The surface this nanobody covers is largely helical, with hydrophobic side chains set among glutamates and lysines. It belongs to the target, immunity protein 8 of a polymorphic toxin system from Pleionea.

Target sequence: MNDLSLGCADSYPVHDVYTFSDDIERIRVCDHDFEPAIDVHEPAKDGWHGFCLMYHCNLEWCDTEFKIEDLDELIVLLETGAEKAQPSYFDRENCYSLIVFLKEAKSKNRSVSVLKE

Starting nanobody: QVQLQESGGGLVQPGGSLRLSCAASGSISSINITGWYRQAPGKQRELVAAIFPGDFTYYADSVKGRFTISRDNAKNTVYLQMNSLKPEDTAVYYCTALVIDELREYWGQGTQVTVSS

Folding the sequences together gives this model.
């Protein structure tokens, strides 16, 4: 199955690039396609949990592929975040493409990993 | 408490049409119906159609051009118009909704669609 690269994913090193992969397919998105939807969320009273803990607090995330432990959580974070995100540079349609990728992987019971390039 | 009610399923001949409805009810202020999945006997569940804010839509390749998802925000209802039905569309169809305050996706109980010659 082929790689899919969206929007500003070809803009390295100007923009950070994230590759989401399952066993068969990959989708590459840039910071403008993804980060605004995550960044709208605030930590719980006792700090970050789940995907947001990895995203905000992992000092070694760059160049390391991490398995996404809870796809349902990430999908909900992105769907809710894409609705709330305000920056004009946010490419909402590319974020929806990422959400679809994750939903298809979940429906097929495939694990998904993410690499920040 | 969230309740999703699917309706509109049934038995139809190949080439026929059905319209599924998904209505959300309950005393919550932040529910957003997100789309439809289906599961045929012995098969994995698959995403059929999704609807995103701003009325951006997604359709699985197997249903593009035949199915149309739409939303009536005043009634908090999402529809799936299914035209040119084929036997391979036979499945239980589930609607899904996002409860934003809970960061959680809910599923309806499902409605049976049977396309039989």
């Amino acid at each position: 199955m082929n790689d899919l690269s969206l929007g500003c994913a070809d803009s390295y090193p100007v923009h950070d690039v994230y590759t989401f992969s399952d066993d068969i397919e990959r989708i590459r998105v840039c910071d403008h396609d993804f980060e605004p939807a995550i960044d709208v969320h605030e930590p719980a009273k006792d700090g970050w949990h789940g995907f947001c803990l990895m995203y905000h607090c992992n000092l070694e995330w760059c160049d390391t592929e991490f398995k996404i432990e809870d796809l349902d959580e990430l999908i909900v974070l992105l769907e809710t975040g894409a609705e709330k995100a305000q920056p004009s540079y946010f490419d909402r349609e590319n974020c929806y493409s990422l959400i679809v990728f994750l939903k298809e992987a979940k429906s097929k019971n495939r694990s998904v990993s993410v690499l920040k390039e | 408490q969230v309740q999703l009610q699917e309706s509109g399923g049934g038995l139809v001949q190949p080439g026929g049409s059905l319209r599924l409805s998904c209505a959300a009810s309950g005393s919550i202020s932040s529910i957003n119906i997100t789309g439809w999945y289906r599961q045929a006997p012995g098969k994995q569940r698959e995403l059929v159609a999704a609807i995103f804010p701003g009325d951006f839509t997604y359709y699985a390749d197997s249903v593009k051009g035949r199915f149309t998802i739409s939303r009536d925000n005043a009634k908090n209802t999402v529809y799936l118009q299914m035209n040119s039905l084929k036997p391979e569309d036979t499945a239980v169809y589930y609607c899904t909704a996002l409860v934003i305050d809970e960061l959680r996706e809910y599923w309806g109980q499902g409605t049976q669609v049977t396309v039989s010659s």

All structures here are predicted, and every binding outcome is computed from them, not measured. Residues are numbered sequentially along each chain, not by an antibody scheme.

In the starting model, the binder's CDR2 loop uses Phe52, Pro53, Phe56 and Tyr58 to cover the area around target Tyr96 and Val100. Its CDR3 loop sets Leu98, Ile100 and Leu103 around target Thr80. Every substitution below is in the binder, and each variant is compared with its parent, the best design so far.

Is the p.Leu103Arg variant predicted to lose affinity for the target?

Result: No, predicted affinity is about the same. In CDR3, leucine rests against target Val76 and Thr80. Arginine keeps Thr80 and trades Val76 for a hydrogen bond to target His41, while binder Glu105 gains a salt bridge to target Lys103. The gains and the loss may cancel. The parent stays.

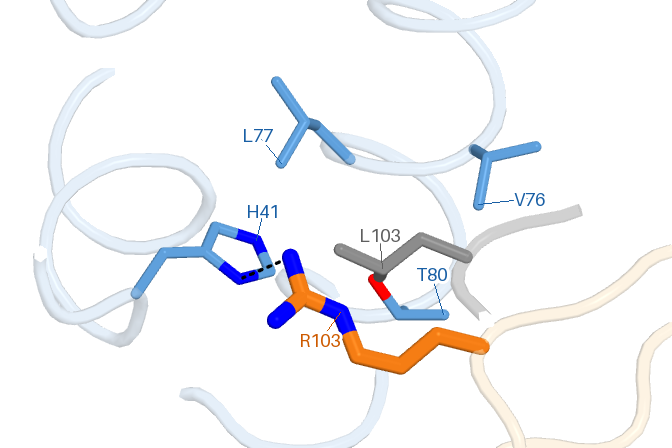
p.Leu103Arg near target His41, Val76 and Thr80, with the old side chain gray, the new one orange and target residues blue. Only one of the repeated predictions is pictured each time, with dashes for its possible hydrogen bonds; only those that persist from model to model count as bonds in the text.

Should p.Tyr58Ala with p.Ile100Val and p.Glu105Arg be considered a gain-of-binding variant?

Result: No, predicted binding falls sharply. The parent's Tyr58 covers target Val100 and hydrogen-bonds to target Glu104, its Ile100 touches target Thr80, and its Glu105 pairs with target Lys106. Smaller side chains and a reversed charge could each undo such contacts, but the variant has no reliable placement to inspect.

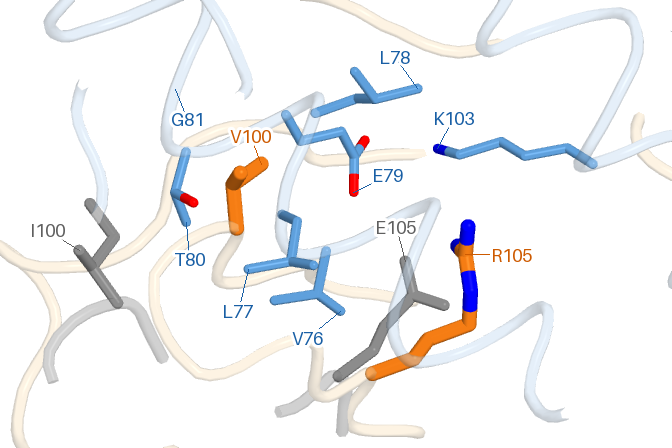
p.Glu105Arg and p.Ile100Val laid onto the parent's pose, near target Glu79, Thr80 and Lys103.

Does combining p.Thr34Arg, p.Phe52Leu and p.Pro53Arg make this a weaker binder?

Result: Yes, weaker in prediction. The modelled pose also changes. Binder Phe52 and Pro53 originally share target Tyr96, but Leu52 now meets target Trp48 and His56, and Arg53 forms salt bridges with target Glu35 and Asp39. Arg34, in CDR1, touches target Cys57. These contacts on a different patch apparently fail to replace the original ones.

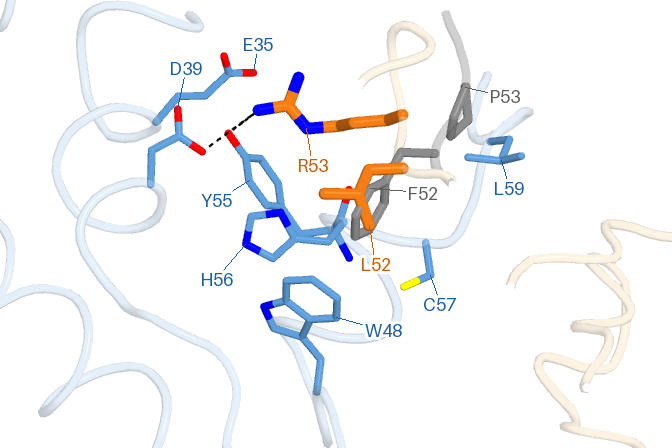
p.Pro53Arg and p.Phe52Leu near target Glu35, Asp39, Trp48 and His56, with the parent laid onto the new pose.

What is the predicted effect of p.Phe52Tyr, p.Phe56Arg and p.Leu103Gln together?

Result: Negative, and strongly so. In the parent, Phe52 lies against target Tyr96, Ile99 and Val100, Phe56 against target Glu93 and Tyr96, and Leu103 against target Val76 and Thr80. All three become more polar, which may suit these partners poorly, though no dependable pose emerges to confirm it.

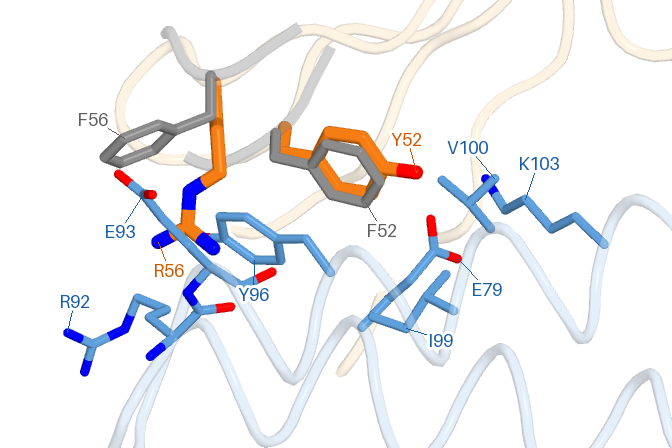
p.Phe52Tyr and p.Phe56Arg laid onto the parent's pose, near target Glu93, Tyr96, Ile99 and Val100.

Suppose you need a binder at least as good as the parent. Does p.Phe52Leu with p.Ile100Asn and p.Glu105Asp clear that bar?

Result: No, the prediction falls far short. The variant removes the ring beside target Tyr96, puts an amide by target Thr80 and shortens the acid that reaches target Lys106. Its position on the target is uncertain, and no single substitution can be blamed.

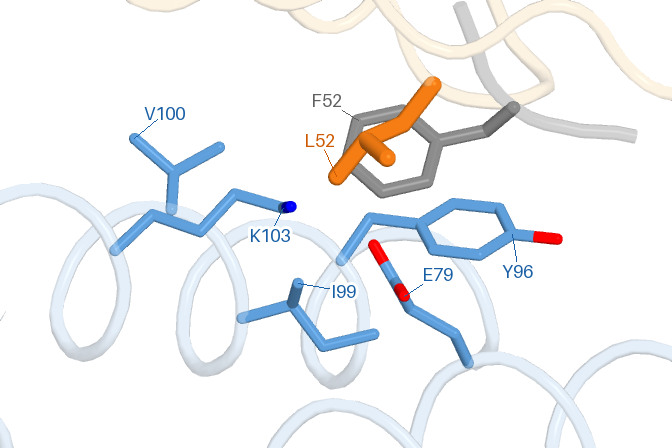
p.Phe52Leu with target Tyr96, Ile99 and Val100.

Would you expect p.Leu98Ile to destabilise the complex?

Result: No, the complex is predicted to be more stable. Leucine touches target Val76, Glu79 and Thr80, whereas isoleucine keeps only Glu79 and Thr80. The contacts do not explain the gain, although branching nearer the backbone might steady CDR3. This variant becomes the parent.

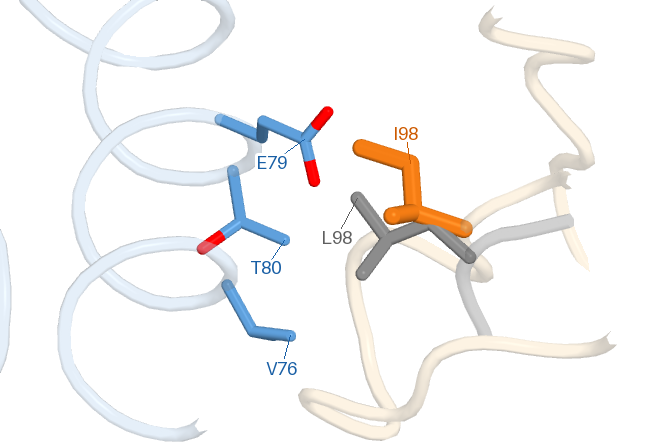
p.Leu98Ile beside target Val76, Glu79 and Thr80.

Does the variant with p.Asn32Ser, p.Ile98Phe and p.Ile100Leu lose affinity?

Result: Yes, predicted affinity is lost. Phe98 reaches target Val76 but leaves Thr80. Leu100 keeps target Thr80 while giving up Glu83 and Lys84, and Ser32 loses asparagine's faint touch on target Glu83. Binder Phe52 also slips off target Ile99. These losses may outweigh new contacts from binder Ile33 to target Glu79 and binder Glu105 to target Lys103.

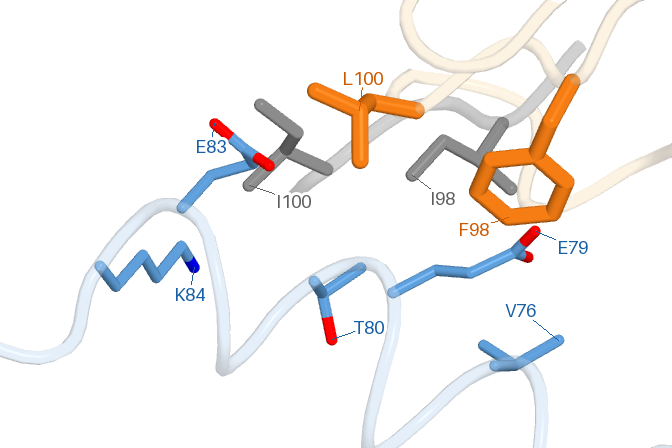
p.Ile100Leu and p.Ile98Phe near target Val76, Glu79, Thr80 and Glu83.

Do p.Pro53Ile, p.Phe56Tyr and p.Arg104Gln together make a gain-of-binding variant?

Result: No, it is predicted to lose binding. Each position keeps its target partners: Glu83 for 53, Glu93 and Tyr96 for 56, and a marginal Val76 for 104. Binder Asn32 even gains a hydrogen bond to target Glu83. The contacts leave the decline unexplained, though losing proline could loosen CDR2.

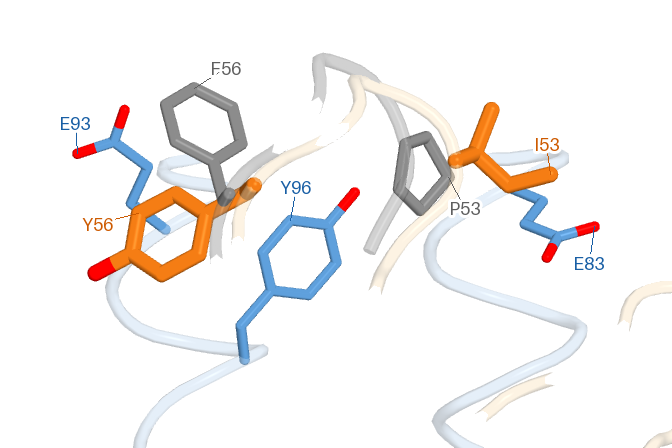
p.Phe56Tyr and p.Pro53Ile beside target Glu83, Glu93 and Tyr96.

Do p.Tyr58Leu, p.Ile98His and p.Glu105Trp weaken the binder?

Result: Yes, it is predicted to be much weaker. Leucine cannot make tyrosine's hydrogen bond to target Glu104, and histidine brings polarity against target Glu79 and Thr80. Tryptophan removes a negative charge near target Glu79 but adds considerable bulk. Without a trustworthy pose, their shares in the loss are unknown.

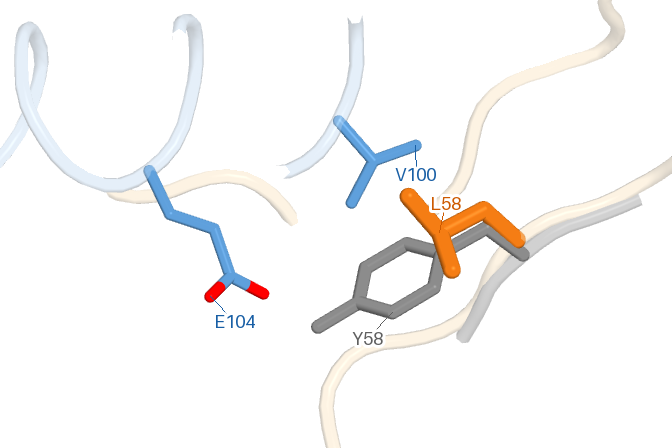
p.Tyr58Leu laid onto the parent's pose, near target Val100 and Glu104.

What verdict describes the predicted effect of p.Thr34Glu, p.Phe56Lys and p.Ile98His?

Result: Negative, by a wide margin. Yet Glu34 forms a salt bridge with target Lys103, Lys56 forms one with target Glu93, and His98 hydrogen-bonds to target Glu79 and Glu83. Such bonds may not repay the cost of stripping water from polar groups that replace hydrophobic ones. Glu34 also crowds the like-charged target Glu79, which threonine only grazes.

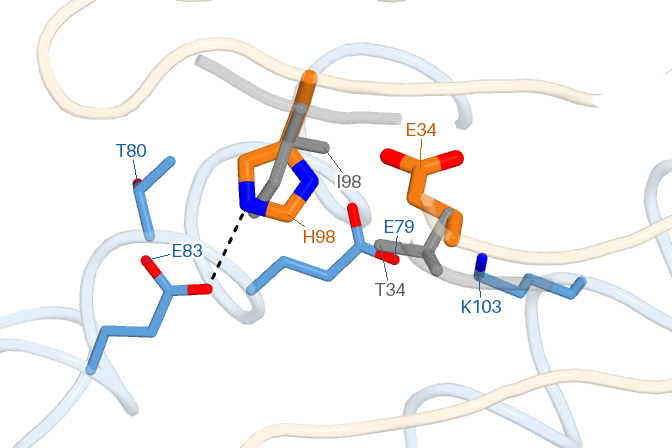
p.Ile98His and p.Thr34Glu among target Glu79, Thr80, Glu83 and Lys103.

If the parent sets the bar, does p.Ile98Phe with p.Ile100Leu and p.Leu103Arg clear it?

Result: Yes, and surpasses it in prediction. Phe98 spans target Val76, Glu79 and Thr80, and Leu100 holds target Thr80 and Glu83. Arg103 keeps leucine's partners, target Val76 and Thr80, and adds a hydrogen bond to Thr80. Binder Ile33 and Glu105 again pick up target Glu79 and Lys103, respectively.

Arg103 is neutral alone in the starting design, and the other two substitutions fare worse alongside Ser32, so the benefit seems to depend on the combination. This variant becomes the parent.

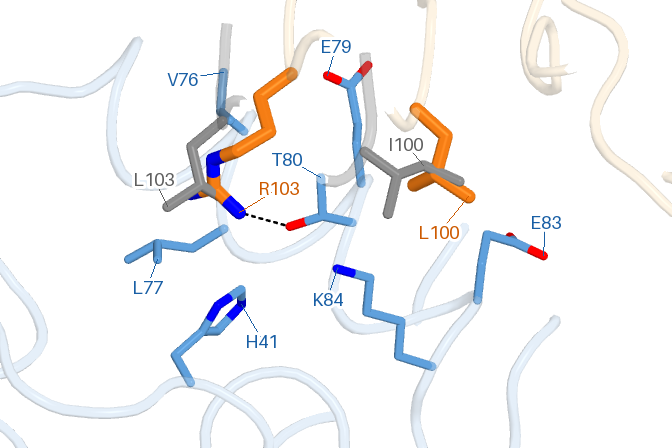
p.Leu103Arg and p.Ile100Leu near target Val76, Thr80 and Glu83.

Is p.Phe56Met likely to destabilise the complex?

Result: Yes, the modelled complex is less stable. Methionine meets target Glu93 and Tyr96 just as phenylalanine does, but binder Phe52 loses target Ile99. A flexible chain may support this part of CDR2 less firmly than the ring.

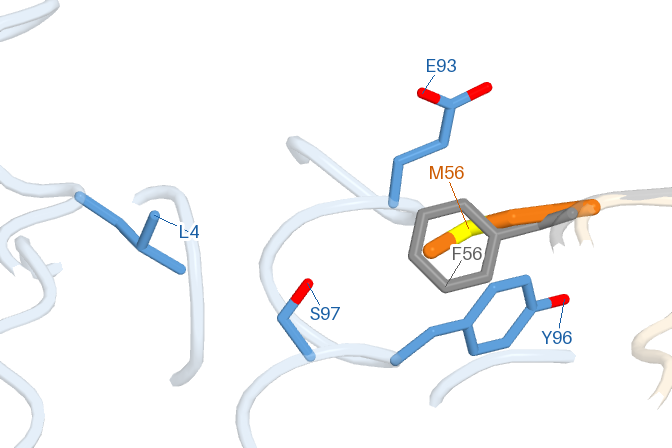
p.Phe56Met beside target Glu93 and Tyr96.

Does the p.Phe98Asn variant lose affinity for the target?

Result: Yes, predicted affinity drops steeply. Asparagine hydrogen-bonds to target Glu79 and still touches Thr80, but no longer covers Val76. Binder Arg103 loses both target Val76 and its hydrogen bond to Thr80, and binder Ile33 leaves target Glu79. This lone substitution suggests that hydrophobic bulk at 98 both covers the helix and positions its neighbours.

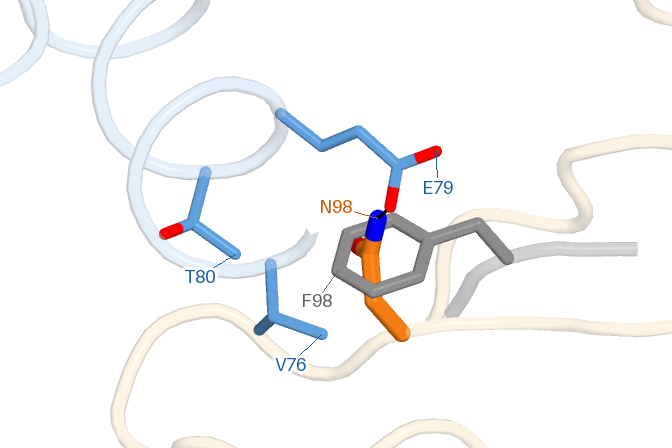
p.Phe98Asn against target Val76, Glu79 and Thr80.

Should p.Asn32His with p.Phe52Leu and p.Phe98Thr count as a gain-of-binding variant?

Result: No, it suffers a large predicted loss. The model cannot settle on a placement. The parent's Asn32 only skims the target, so the likelier cause is removing the rings that cover target Ile99 and Val100 on one side and Val76 on the other, though neither is isolated here.

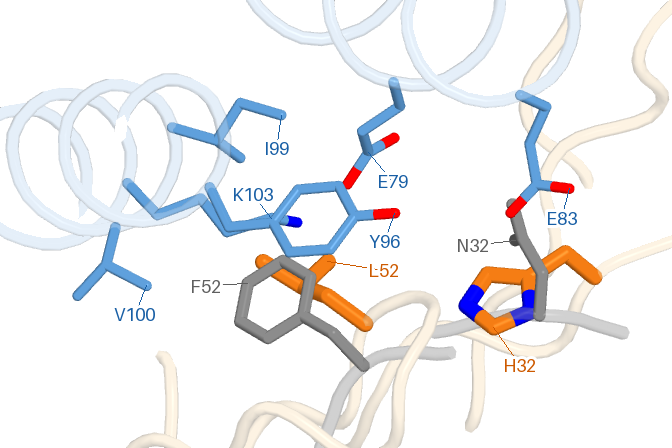
p.Phe52Leu and p.Asn32His with target Glu79, Glu83, Tyr96 and Ile99.

Does p.Tyr58Leu alone make this a weaker binder?

Result: Yes, predicted binding is weaker. Leucine keeps target Val100 and reaches Tyr96, but gives up tyrosine's packing and hydrogen bond with target Glu104. Binder Leu47 gains target Val100, while binder Phe52 loses target Ile99. Tyrosine's long, hydroxyl-tipped ring appears better suited to this boundary between nonpolar and charged surface.

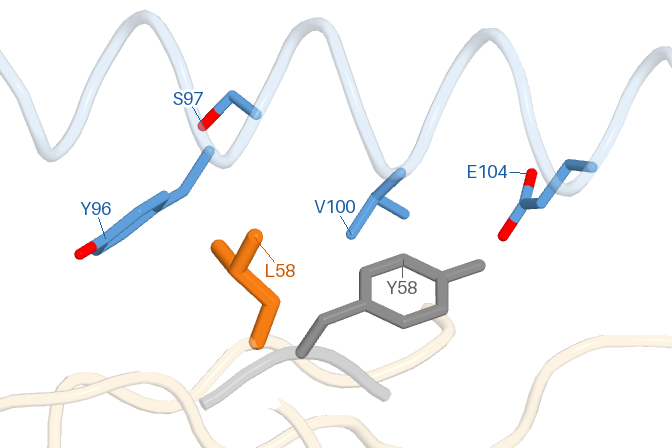
p.Tyr58Leu near target Tyr96, Val100 and Glu104.

How are p.Asn32Ser, p.Phe52Thr and p.Arg103Glu predicted to affect binding?

Result: Negatively. Thr52 keeps target Tyr96 but loses Ile99 and Val100, and binder Pro53, Phe56 and Tyr58 also shed contacts. Glu103 still touches target Thr80, without arginine's hydrogen bond or its reach to Val76. Ser32 now hydrogen-bonds to target Glu79 and binder Ile33 gains target Tyr96 and Ile99, but that apparently does not compensate.

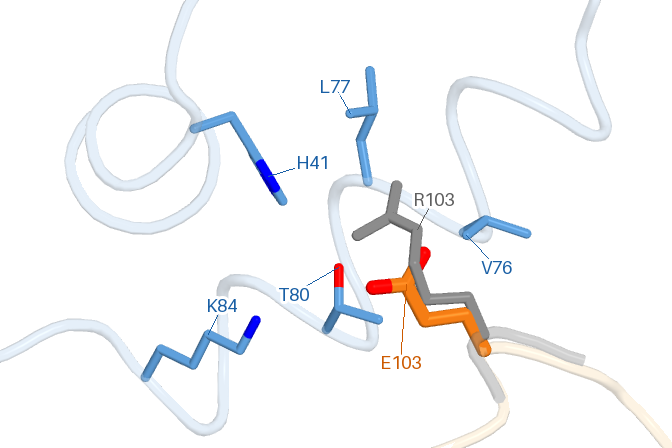
p.Arg103Glu near target Val76 and Thr80.

You want a binder no worse than the parent. Does p.Asn32Ser with p.Thr34Asn and p.Phe56Ile qualify?

Result: Yes, it is predicted to bind better. Ile56 keeps phenylalanine's partners, target Glu93 and Tyr96. Neither Ser32 nor Asn34 makes a lasting target contact, and binder Tyr58 stops lying against target Glu104. The contacts do not account for the gain, and no substitution can be credited alone. All three are carried forward.

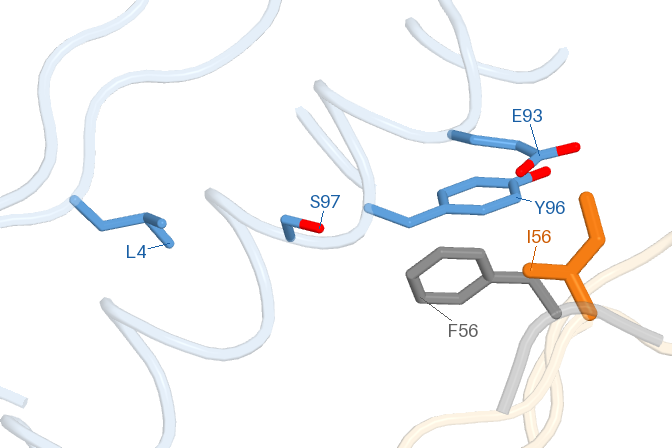
p.Phe56Ile beside target Glu93 and Tyr96.

That variant is the best overall, with a confidently modelled interface and far better predicted binding than the start. It carries p.Asn32Ser, p.Thr34Asn, p.Phe56Ile, p.Leu98Phe, p.Ile100Leu and p.Leu103Arg.

Final nanobody: QVQLQESGGGLVQPGGSLRLSCAASGSISSISINGWYRQAPGKQRELVAAIFPGDITYYADSVKGRFTISRDNAKNTVYLQMNSLKPEDTAVYYCTAFVLDERREYWGQGTQVTVSS

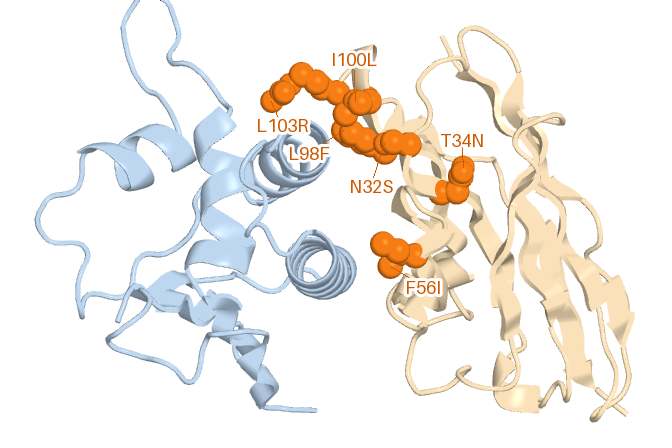
The final complex, with the target pale blue, the binder pale orange and side chains that differ from the start as orange spheres.

For this target, the predictions favor hydrophobic cover over two helical patches. Against target Val76, Glu79 and Thr80, binder position 98 wants a sizeable nonpolar side chain such as isoleucine or phenylalanine. Phe98 does well in company with Leu100 over target Thr80 and Glu83, and with Arg103 hydrogen-bonding to target Thr80.

Against target Tyr96, Ile99 and Val100, the predictions favor keeping binder Phe52, Pro53 and Tyr58, although 52 and 53 are only ever changed alongside other positions. Binder position 56, facing target Glu93 and Tyr96, accepts phenylalanine or isoleucine, while methionine does less well. At the rim, binder Glu105 pairs with target Lys103, and framework Gln44 and Arg45 hydrogen-bond to target Lys108 and Ser107.

The predictions disfavor a polar residue at binder position 98 and variants that put a charge at 56 or replace Phe52. Above all, they argue against giving up hydrophobic packing for hydrogen bonds or salt bridges to the target's glutamates.